# Mutating a nanobody against a stress responsive A/B barrel domain

The target was a stress responsive A/B barrel domain from Cytophagales. The site lay along a largely helical stretch from Q73 to W88 and the strand just beyond it, offering acidic side chains such as D74 and nonpolar ones such as I82 and W89.

Target sequence: MFVHHVFFWLKSPNDATVRAEFTKALQELVTISTIRQSHIGIPAATNRPVVDNTYAFSLLLMFDNKADHDDYQDDPDHHRFIERCSAWWERVQVYDAVETD

Starting nanobody: QVQLVESGGGLVQPGRSLRLSCAASGYTVADKYAAWYRQAPGKQRELVASITESGVTHYADSVKGRFTISRDNGKNTVYLQMNSLKPEDTAVYYCNVDFTRYWGQGTQVTVSS

Predicted complex (target, then binder):
């Protein structure tokens, strides 16, 4: 199992129109066939100093393996997501993980 | 420090070609995501072309068949070959590497008769 977890910060994080369009774009992105499971989220109501709740959106993608993740990165729908959304984001942070033995 | 230096822009007539270069230092472009964006006056910056870690290329519909993105790993440089240029291609072109993280200062391309 390969986990690809992406956090997005938006230039205008309180703009409801941008947030609705970003949500729609994420919903389309997660239909890419190599994605086994997905979660689209916002910051949870948690506040401890160790919690980074400053992002606008969380995208969690699970793939069977690294090769399926790499195919997702090459997918034309992934490019369309970047093309549509890159003007809205200020920062993106990615964490990629594999299962422990 | 990461630096990206774009070059190759200029004033050209419609139908002509330009080749943009993005020379990287402090960052290795081999097997890494890279992209070219452009911004015309009064418009949002738009993605023009990208090349993935595996070398797969993608293009905006407005430039498909005319523009080609590539990497030269030996020169640590990303290129945009722009053929059959149109007045609509007039913009400042920006090199981007590491997704949204590193940007060049931009190079002006002006297409007019």
């Amino acid at each position: 199992m390969f986990v690809h977890h992406v956090f997005f910060w938006l230039k205008s994080p309180n703009d409801a129109t941008v947030r609705a369009e970003f949500t729609k774009a994420l919903q389309e992105l997660v239909t890419i066939s190599t994605i086994r499971q997905s979660h689209i989220g916002i910051p949870a109501a948690t506040n401890r100093p160790v919690v980074d709740n400053t992002y606008a959106f969380s995208l969690l993608l699970m793939f069977d393996n690294k090769a399926d993740h790499d195919d997702y990165q090459d997918d034309p729908d992934h490019h369309r997501f970047i093309e549509r959304c890159s003007a809205w984001w200020e920062r993106v942070q990615v964490y990629d993980a594999v299962e422990t033995d | 420090q990461v630096q990206l230096v774009e070059s190759g822009g200029g004033l050209v007539q419609p139908g002509r070609s330009l080749r943009l270069s993005c020379a990287a230092s402090g960052y290795t472009v081999a097997d890494k995501y890279a992209a070219w964006y452009r911004q015309a006056p009064g418009k949002q910056r738009e993605l023009v072309a990208s090349i993935t870690e595996s070398g797969v290329t993608h293009y905006a519909d407005s430039v498909k068949g005319r523009f080609t993105i590539s990497r030269d790993n030996g020169k640590n440089t990303v290129y945009l070959q722009m053929n059959s240029l149109k007045p609509e291609d007039t913009a400042v072109y920006y090199c981007n590497v590491d997704f949204t993280r590193y940007w060049g200062q931009g190079t002006q391309v002006t297409v007019s008769s």

Residues are numbered sequentially along each chain, without an antibody numbering scheme, and all mutations were in the binder. Every structure and every change in binding came from computation rather than experiment. Each candidate was built from, and compared with, the best design so far, called the current lead.

## Candidate 1: T52D and H58Y

In the binder's CDR2, T52 hydrogen-bonded to target D74, while H58 bonded to that residue's backbone and lay against target P76 and H79. The candidate was a poorer predicted binder and could not be placed reliably. An aspartate at 52 might repel target D74, though the two mutations were not separated.

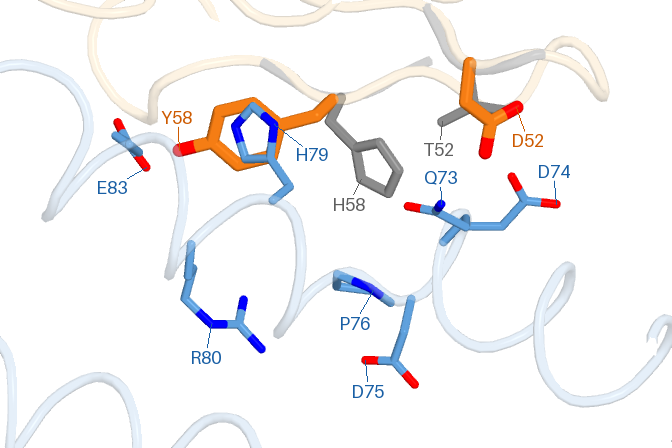
T52D and H58Y overlaid on the earlier pose near target D74, P76 and H79, with old side chains gray, new ones orange and target residues blue. In every panel, a dashed line is a polar contact in that particular model; the discussion ignores those that don't recur across predictions.

## Candidate 2: Y59F

Y59, also in CDR2, only grazed target H79. With its hydroxyl removed, the nanobody was predicted to bind more weakly, and its position became uncertain. So marginal a contact did not explain the loss.

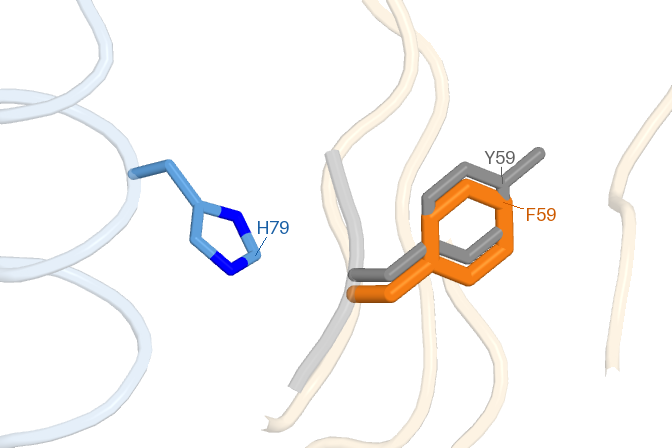
Y59F beside target H79.

## Candidate 3: T52R and T100Y

These mutations replaced the T52 hydrogen bond donor facing target D74 and the CDR3 threonine resting against target W89. The modelled interface deteriorated, leaving no dependable binding geometry. Arginine can pair with aspartate, but either enlarged side chain may have been too bulky.

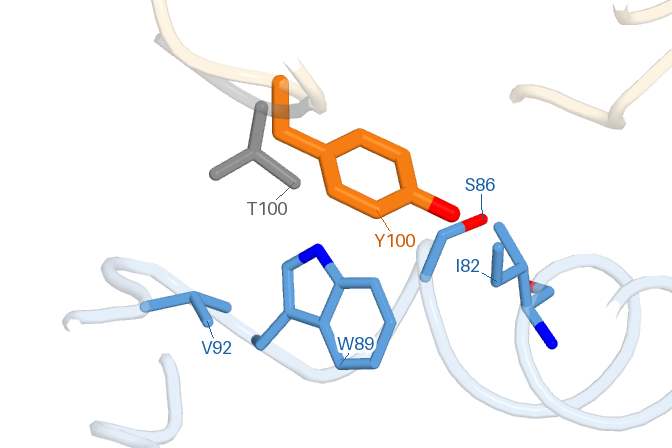
T100Y overlaid on the earlier pose near target I82, S86, W89 and V92.

## Candidate 4: T52V, S54D and Y59W

T52 and S54 both hydrogen-bonded to target D74, and Y59 brushed target H79. Weaker binding was predicted, with no trustworthy model of the complex. Replacing two hydroxyls with a methyl and a negative charge plausibly left the target's carboxylate poorly served, although Y59W could have contributed.

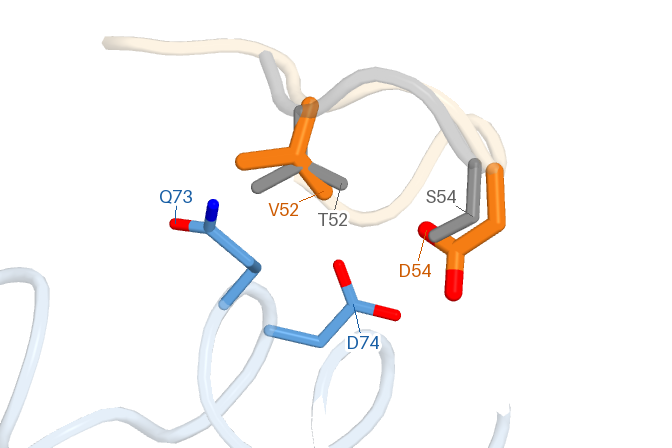
T52V and S54D overlaid on the earlier pose near target Q73 and D74.

## Candidate 5: T52H, Y59I and F99L

Besides altering T52 at target D74 and Y59 near target H79, this candidate replaced F99, the CDR3 ring that met target I82, W89 and V92. It was a poorer predicted binder, with no settled placement. Histidine may have fitted badly at 52, or leucine may have covered the nonpolar patch less well.

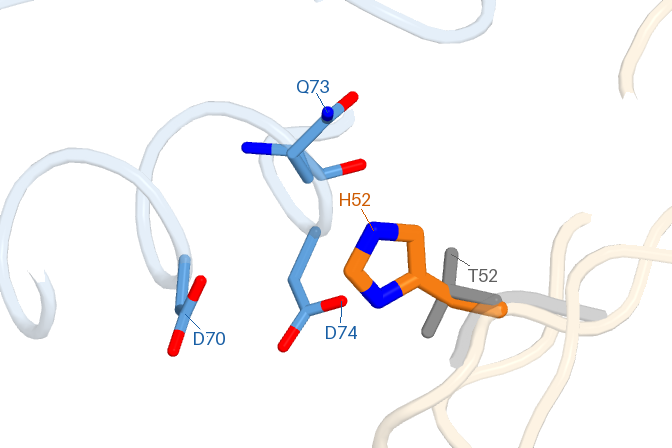
T52H overlaid on the earlier pose near target D70, Q73 and D74.

## Candidate 6: E53P

E53 sat between the two CDR2 residues whose hydroxyls held target D74, but made no lasting contact itself. The proline variant was predicted to bind more tightly and became the current lead. P53 only skimmed target Q73, and binder T100 lost its contact with target W89. The gain may therefore have come from stiffening the loop or removing a negative charge near an acidic surface.

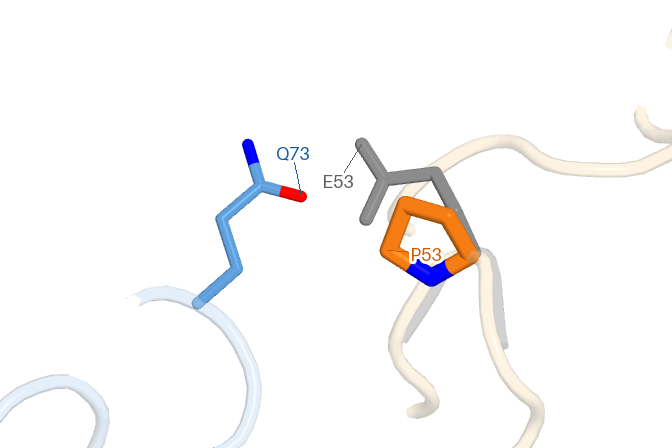
E53P beside target Q73.

## Candidate 7: H58F and R101D

H58 lay against target D74 and H79 and hydrogen-bonded to the D74 backbone, while R101 in CDR3 sat close to the similarly charged target R91. The modelled interface improved greatly, and both mutations were carried forward.

F58 spread across target D74, D75, P76 and H79, and D101 lightly touched target E90. The backbone hydrogen bond disappeared, as did one from binder S50 to target H79. Broader ring packing and relief of charge repulsion could each have outweighed those losses; neither mutation was tested alone.

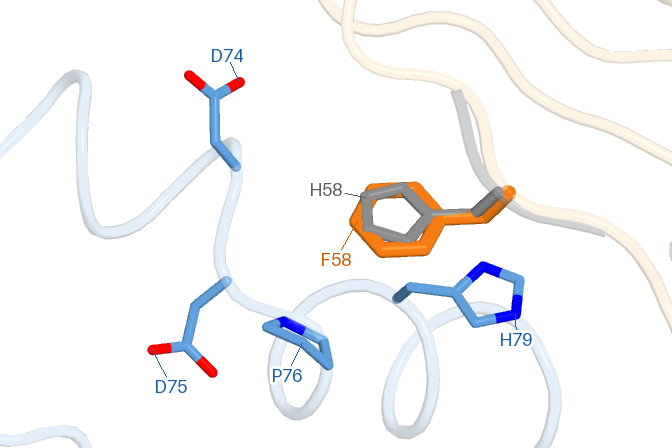
H58F against target D74, D75, P76 and H79.

## Candidate 8: Y33E, S54R and V56T

Y33 in CDR1 rested on target I82, while S54 hydrogen-bonded to target D74 and V56 leaned against it. This candidate was predicted to bind more weakly than the current lead.

R54 nevertheless formed salt bridges with target D71 and D74 and a hydrogen bond to the target D70 backbone. T56 kept the D74 contact, and binder S50 regained its bond to target H79. E33, however, scarcely reached I82. Exposed salt bridges often yield little net energy and may not have repaid the lost nonpolar packing.

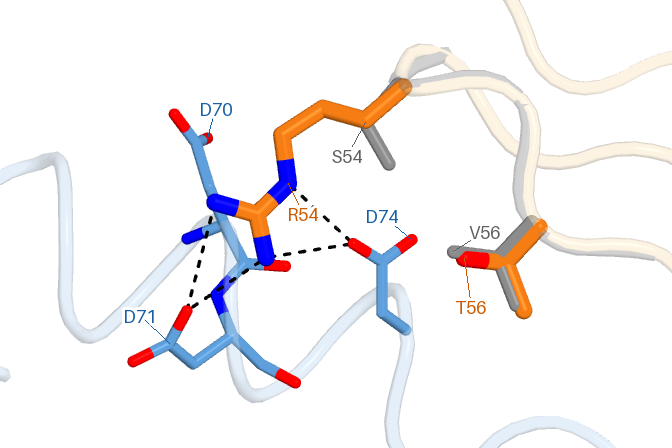
S54R and V56T near target D70, D71 and D74.

## Candidate 9: T52Y, F58L and F99S

T52 bonded to target D74, F58 covered target D74 through P76 and H79, and F99 met target I82 and W89. Predicted binding fell sharply, and no convincing complex emerged. Losing both phenyl rings while crowding position 52 probably disturbed several parts of the interface at once.

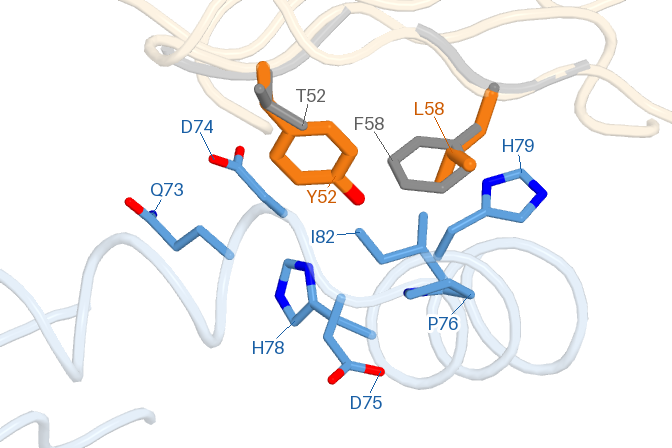
F58L and T52Y overlaid on the earlier pose near target D74, P76 and H79.

## Candidate 10: Y33S

This mutation removed only the ring that lay on target I82. The result was a much poorer predicted binder. S33 made just a faint contact with target Q73, and binder F58 lost its packing against target D74, although the bond from binder S50 to target H79 returned. A large side chain at 33 apparently both covered I82 and helped seat CDR2.

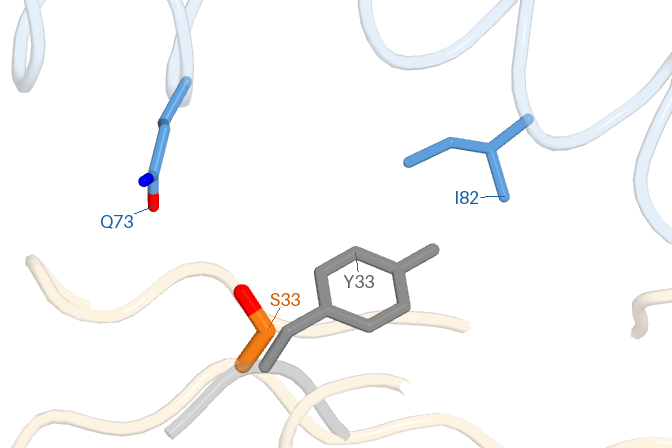
Y33S near target Q73 and I82.

## Candidate 11: T52V

Valine preserved the branched shape of T52 but lacked the hydroxyl that bonded to target D74. The modelled interface deteriorated severely, and the nanobody could no longer be positioned with confidence. Because little else changed, the hydrogen bond was probably a key anchor.

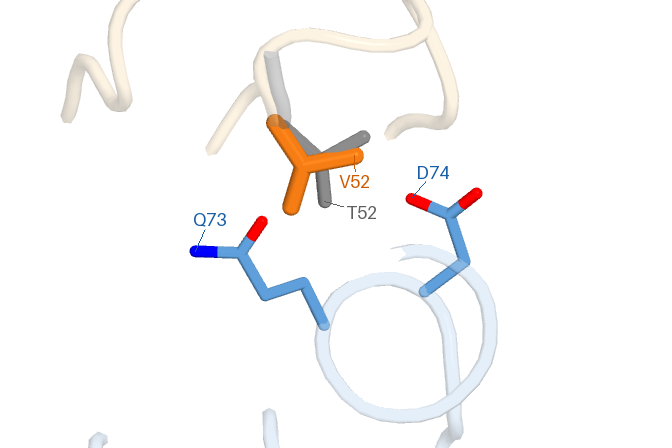
T52V overlaid on the earlier pose near target Q73 and D74.

## Candidate 12: Y33E, V56N and Y59F

Y33 covered target I82, V56 pressed against target D74, and Y59 grazed target H79. Far weaker binding was predicted, without a reliable arrangement of the two proteins. Losing the ring at 33 was a likely cause, given Y33S, though the other mutations may have added to it.

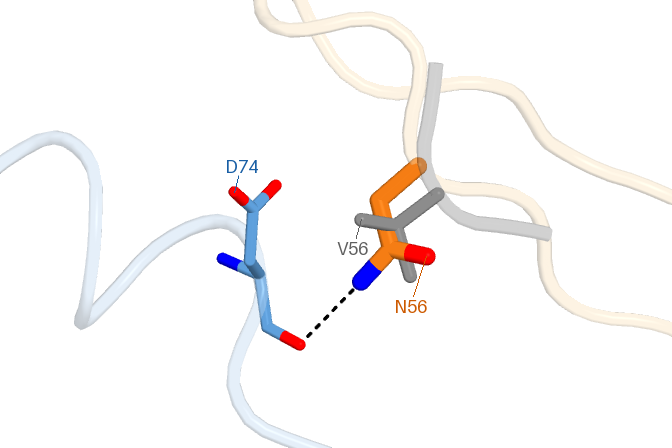
V56N beside target D74.

## Candidate 13: F99W

F99 lay against target I82 and W89, and tryptophan offered a larger ring. The candidate was predicted to bind much more weakly. W99 retained both contacts and also reached target H78, so the contacts alone did not explain the result. The indole may have fitted only with strain.

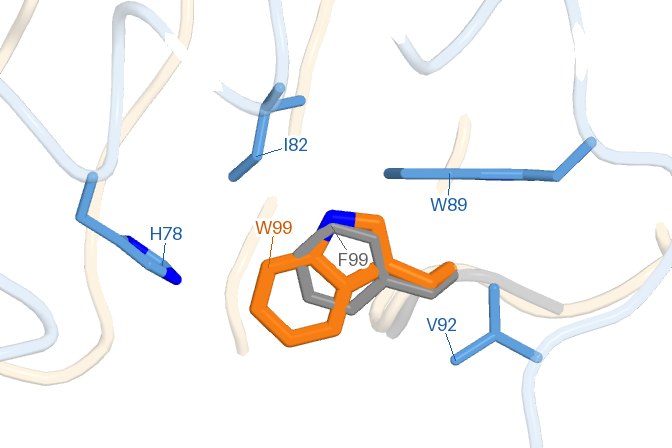
F99W among target H78, I82, W89 and V92.

## Candidate 14: S50L, P53L and F58G

In CDR2, S50 and P53 lightly touched target H79 and Q73, respectively, whereas F58 lay broadly over the region around target P76. This was a far poorer predicted binder, and its placement was unresolved. Glycine would have emptied the space filled by the ring and, together with the loss of proline, may have loosened the loop.

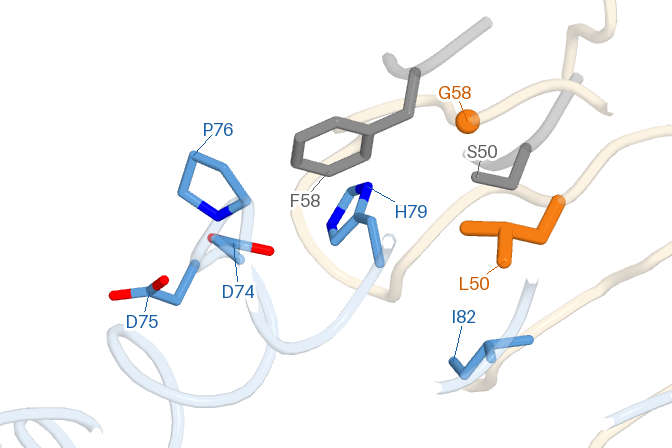
F58G and S50L near target D74, P76, H79 and I82.

## Candidate 15: Y33W, Y59F and T100S

Y33 rested on target I82, Y59 brushed target H79, and T100 had no persistent partner. The modelled interface improved, and this candidate became the current lead.

W33 stayed on I82, F59 and S100 remained peripheral, and framework residue Y37 gained a hydrogen bond to target S86. The larger ring may have covered I82 better, but no mutation could be credited individually. Y59F, unfavorable alone in the starting design, was at least tolerated in this setting.

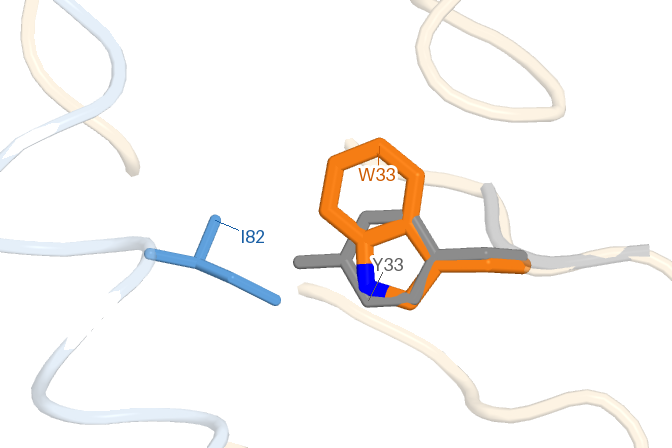
Y33W against target I82.

## Candidate 16: S54L and F58V

S54 hydrogen-bonded to target D74, and F58 contacted target D74, P76 and H79. Predicted binding weakened greatly, with no credible docked arrangement. Leucine could not supply the hydrogen bond, and valine was probably too short to replace the ring.

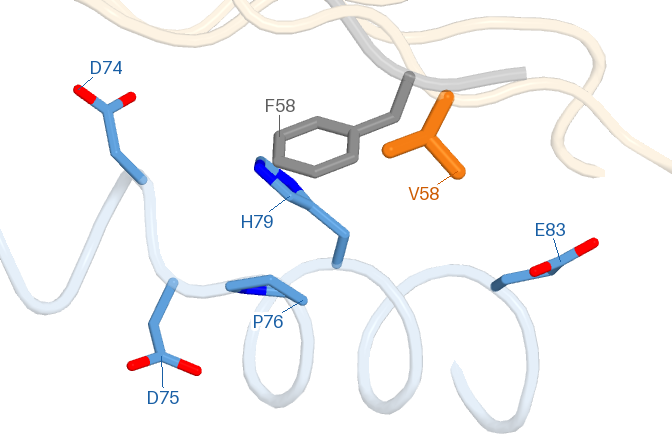
F58V near target D74, P76, H79 and E83.

## Candidate 17: W33I, S54N and F58L

These mutations replaced the rings over target I82 and P76, along with the serine bonded to target D74. The candidate was predicted to bind far more weakly, and its orientation was uncertain. Isoleucine and leucine kept the nonpolar character but perhaps lacked the necessary flat surface; asparagine may also have misplaced the hydrogen bond.

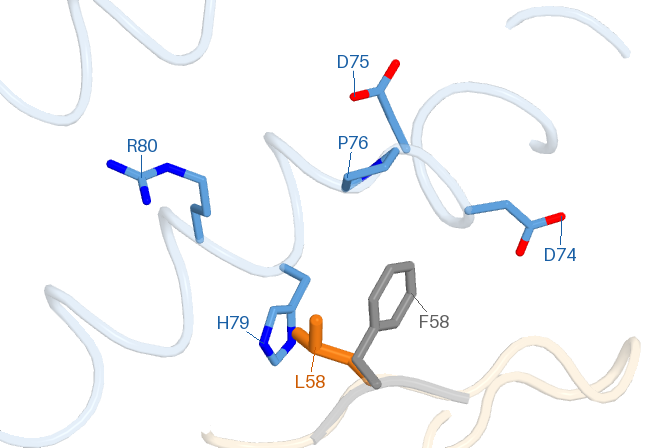
F58L overlaid on the earlier pose near target D74, P76 and H79.

## The resulting design and what the target favors

Candidate 15 was the best overall, carrying Y33W, E53P, H58F, Y59F, T100S and R101D. It was a far better predicted binder than the starting nanobody, with a confidently modelled interface.

Final nanobody: QVQLVESGGGLVQPGRSLRLSCAASGYTVADKWAAWYRQAPGKQRELVASITPSGVTFFADSVKGRFTISRDNGKNTVYLQMNSLKPEDTAVYYCNVDFSDYWGQGTQVTVSS

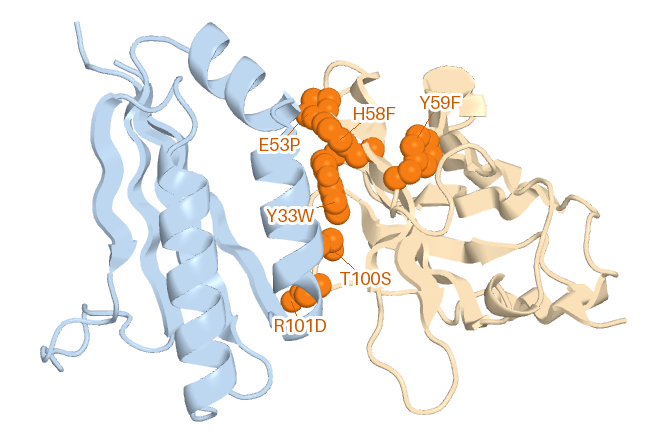
The final complex, with the target pale blue, the binder pale orange and side chains that differ from the start as orange spheres.

The predictions favored small hydroxyl side chains facing target D74, supplied by binder T52 and S54, with V56 alongside. The evidence was clearest for T52: every candidate that replaced it fared worse. Proline at 53 helped despite making little contact.

They also favored aromatic rings on the neighboring surface: tryptophan or tyrosine at binder position 33 over target I82, phenylalanine at 58 across target P76 and H79, and phenylalanine at 99 against I82. The framework completed the interface, with binder Y37 on target S86, Q44 on target A87, and L47 on target I82 and E83.

The changes to avoid, by these predictions, were removing the hydroxyl at 52, shrinking the rings at 33 or 58, and enlarging F99 to tryptophan. With less certainty, they also argued against acidic residues near target D74 and a positive charge near target R91.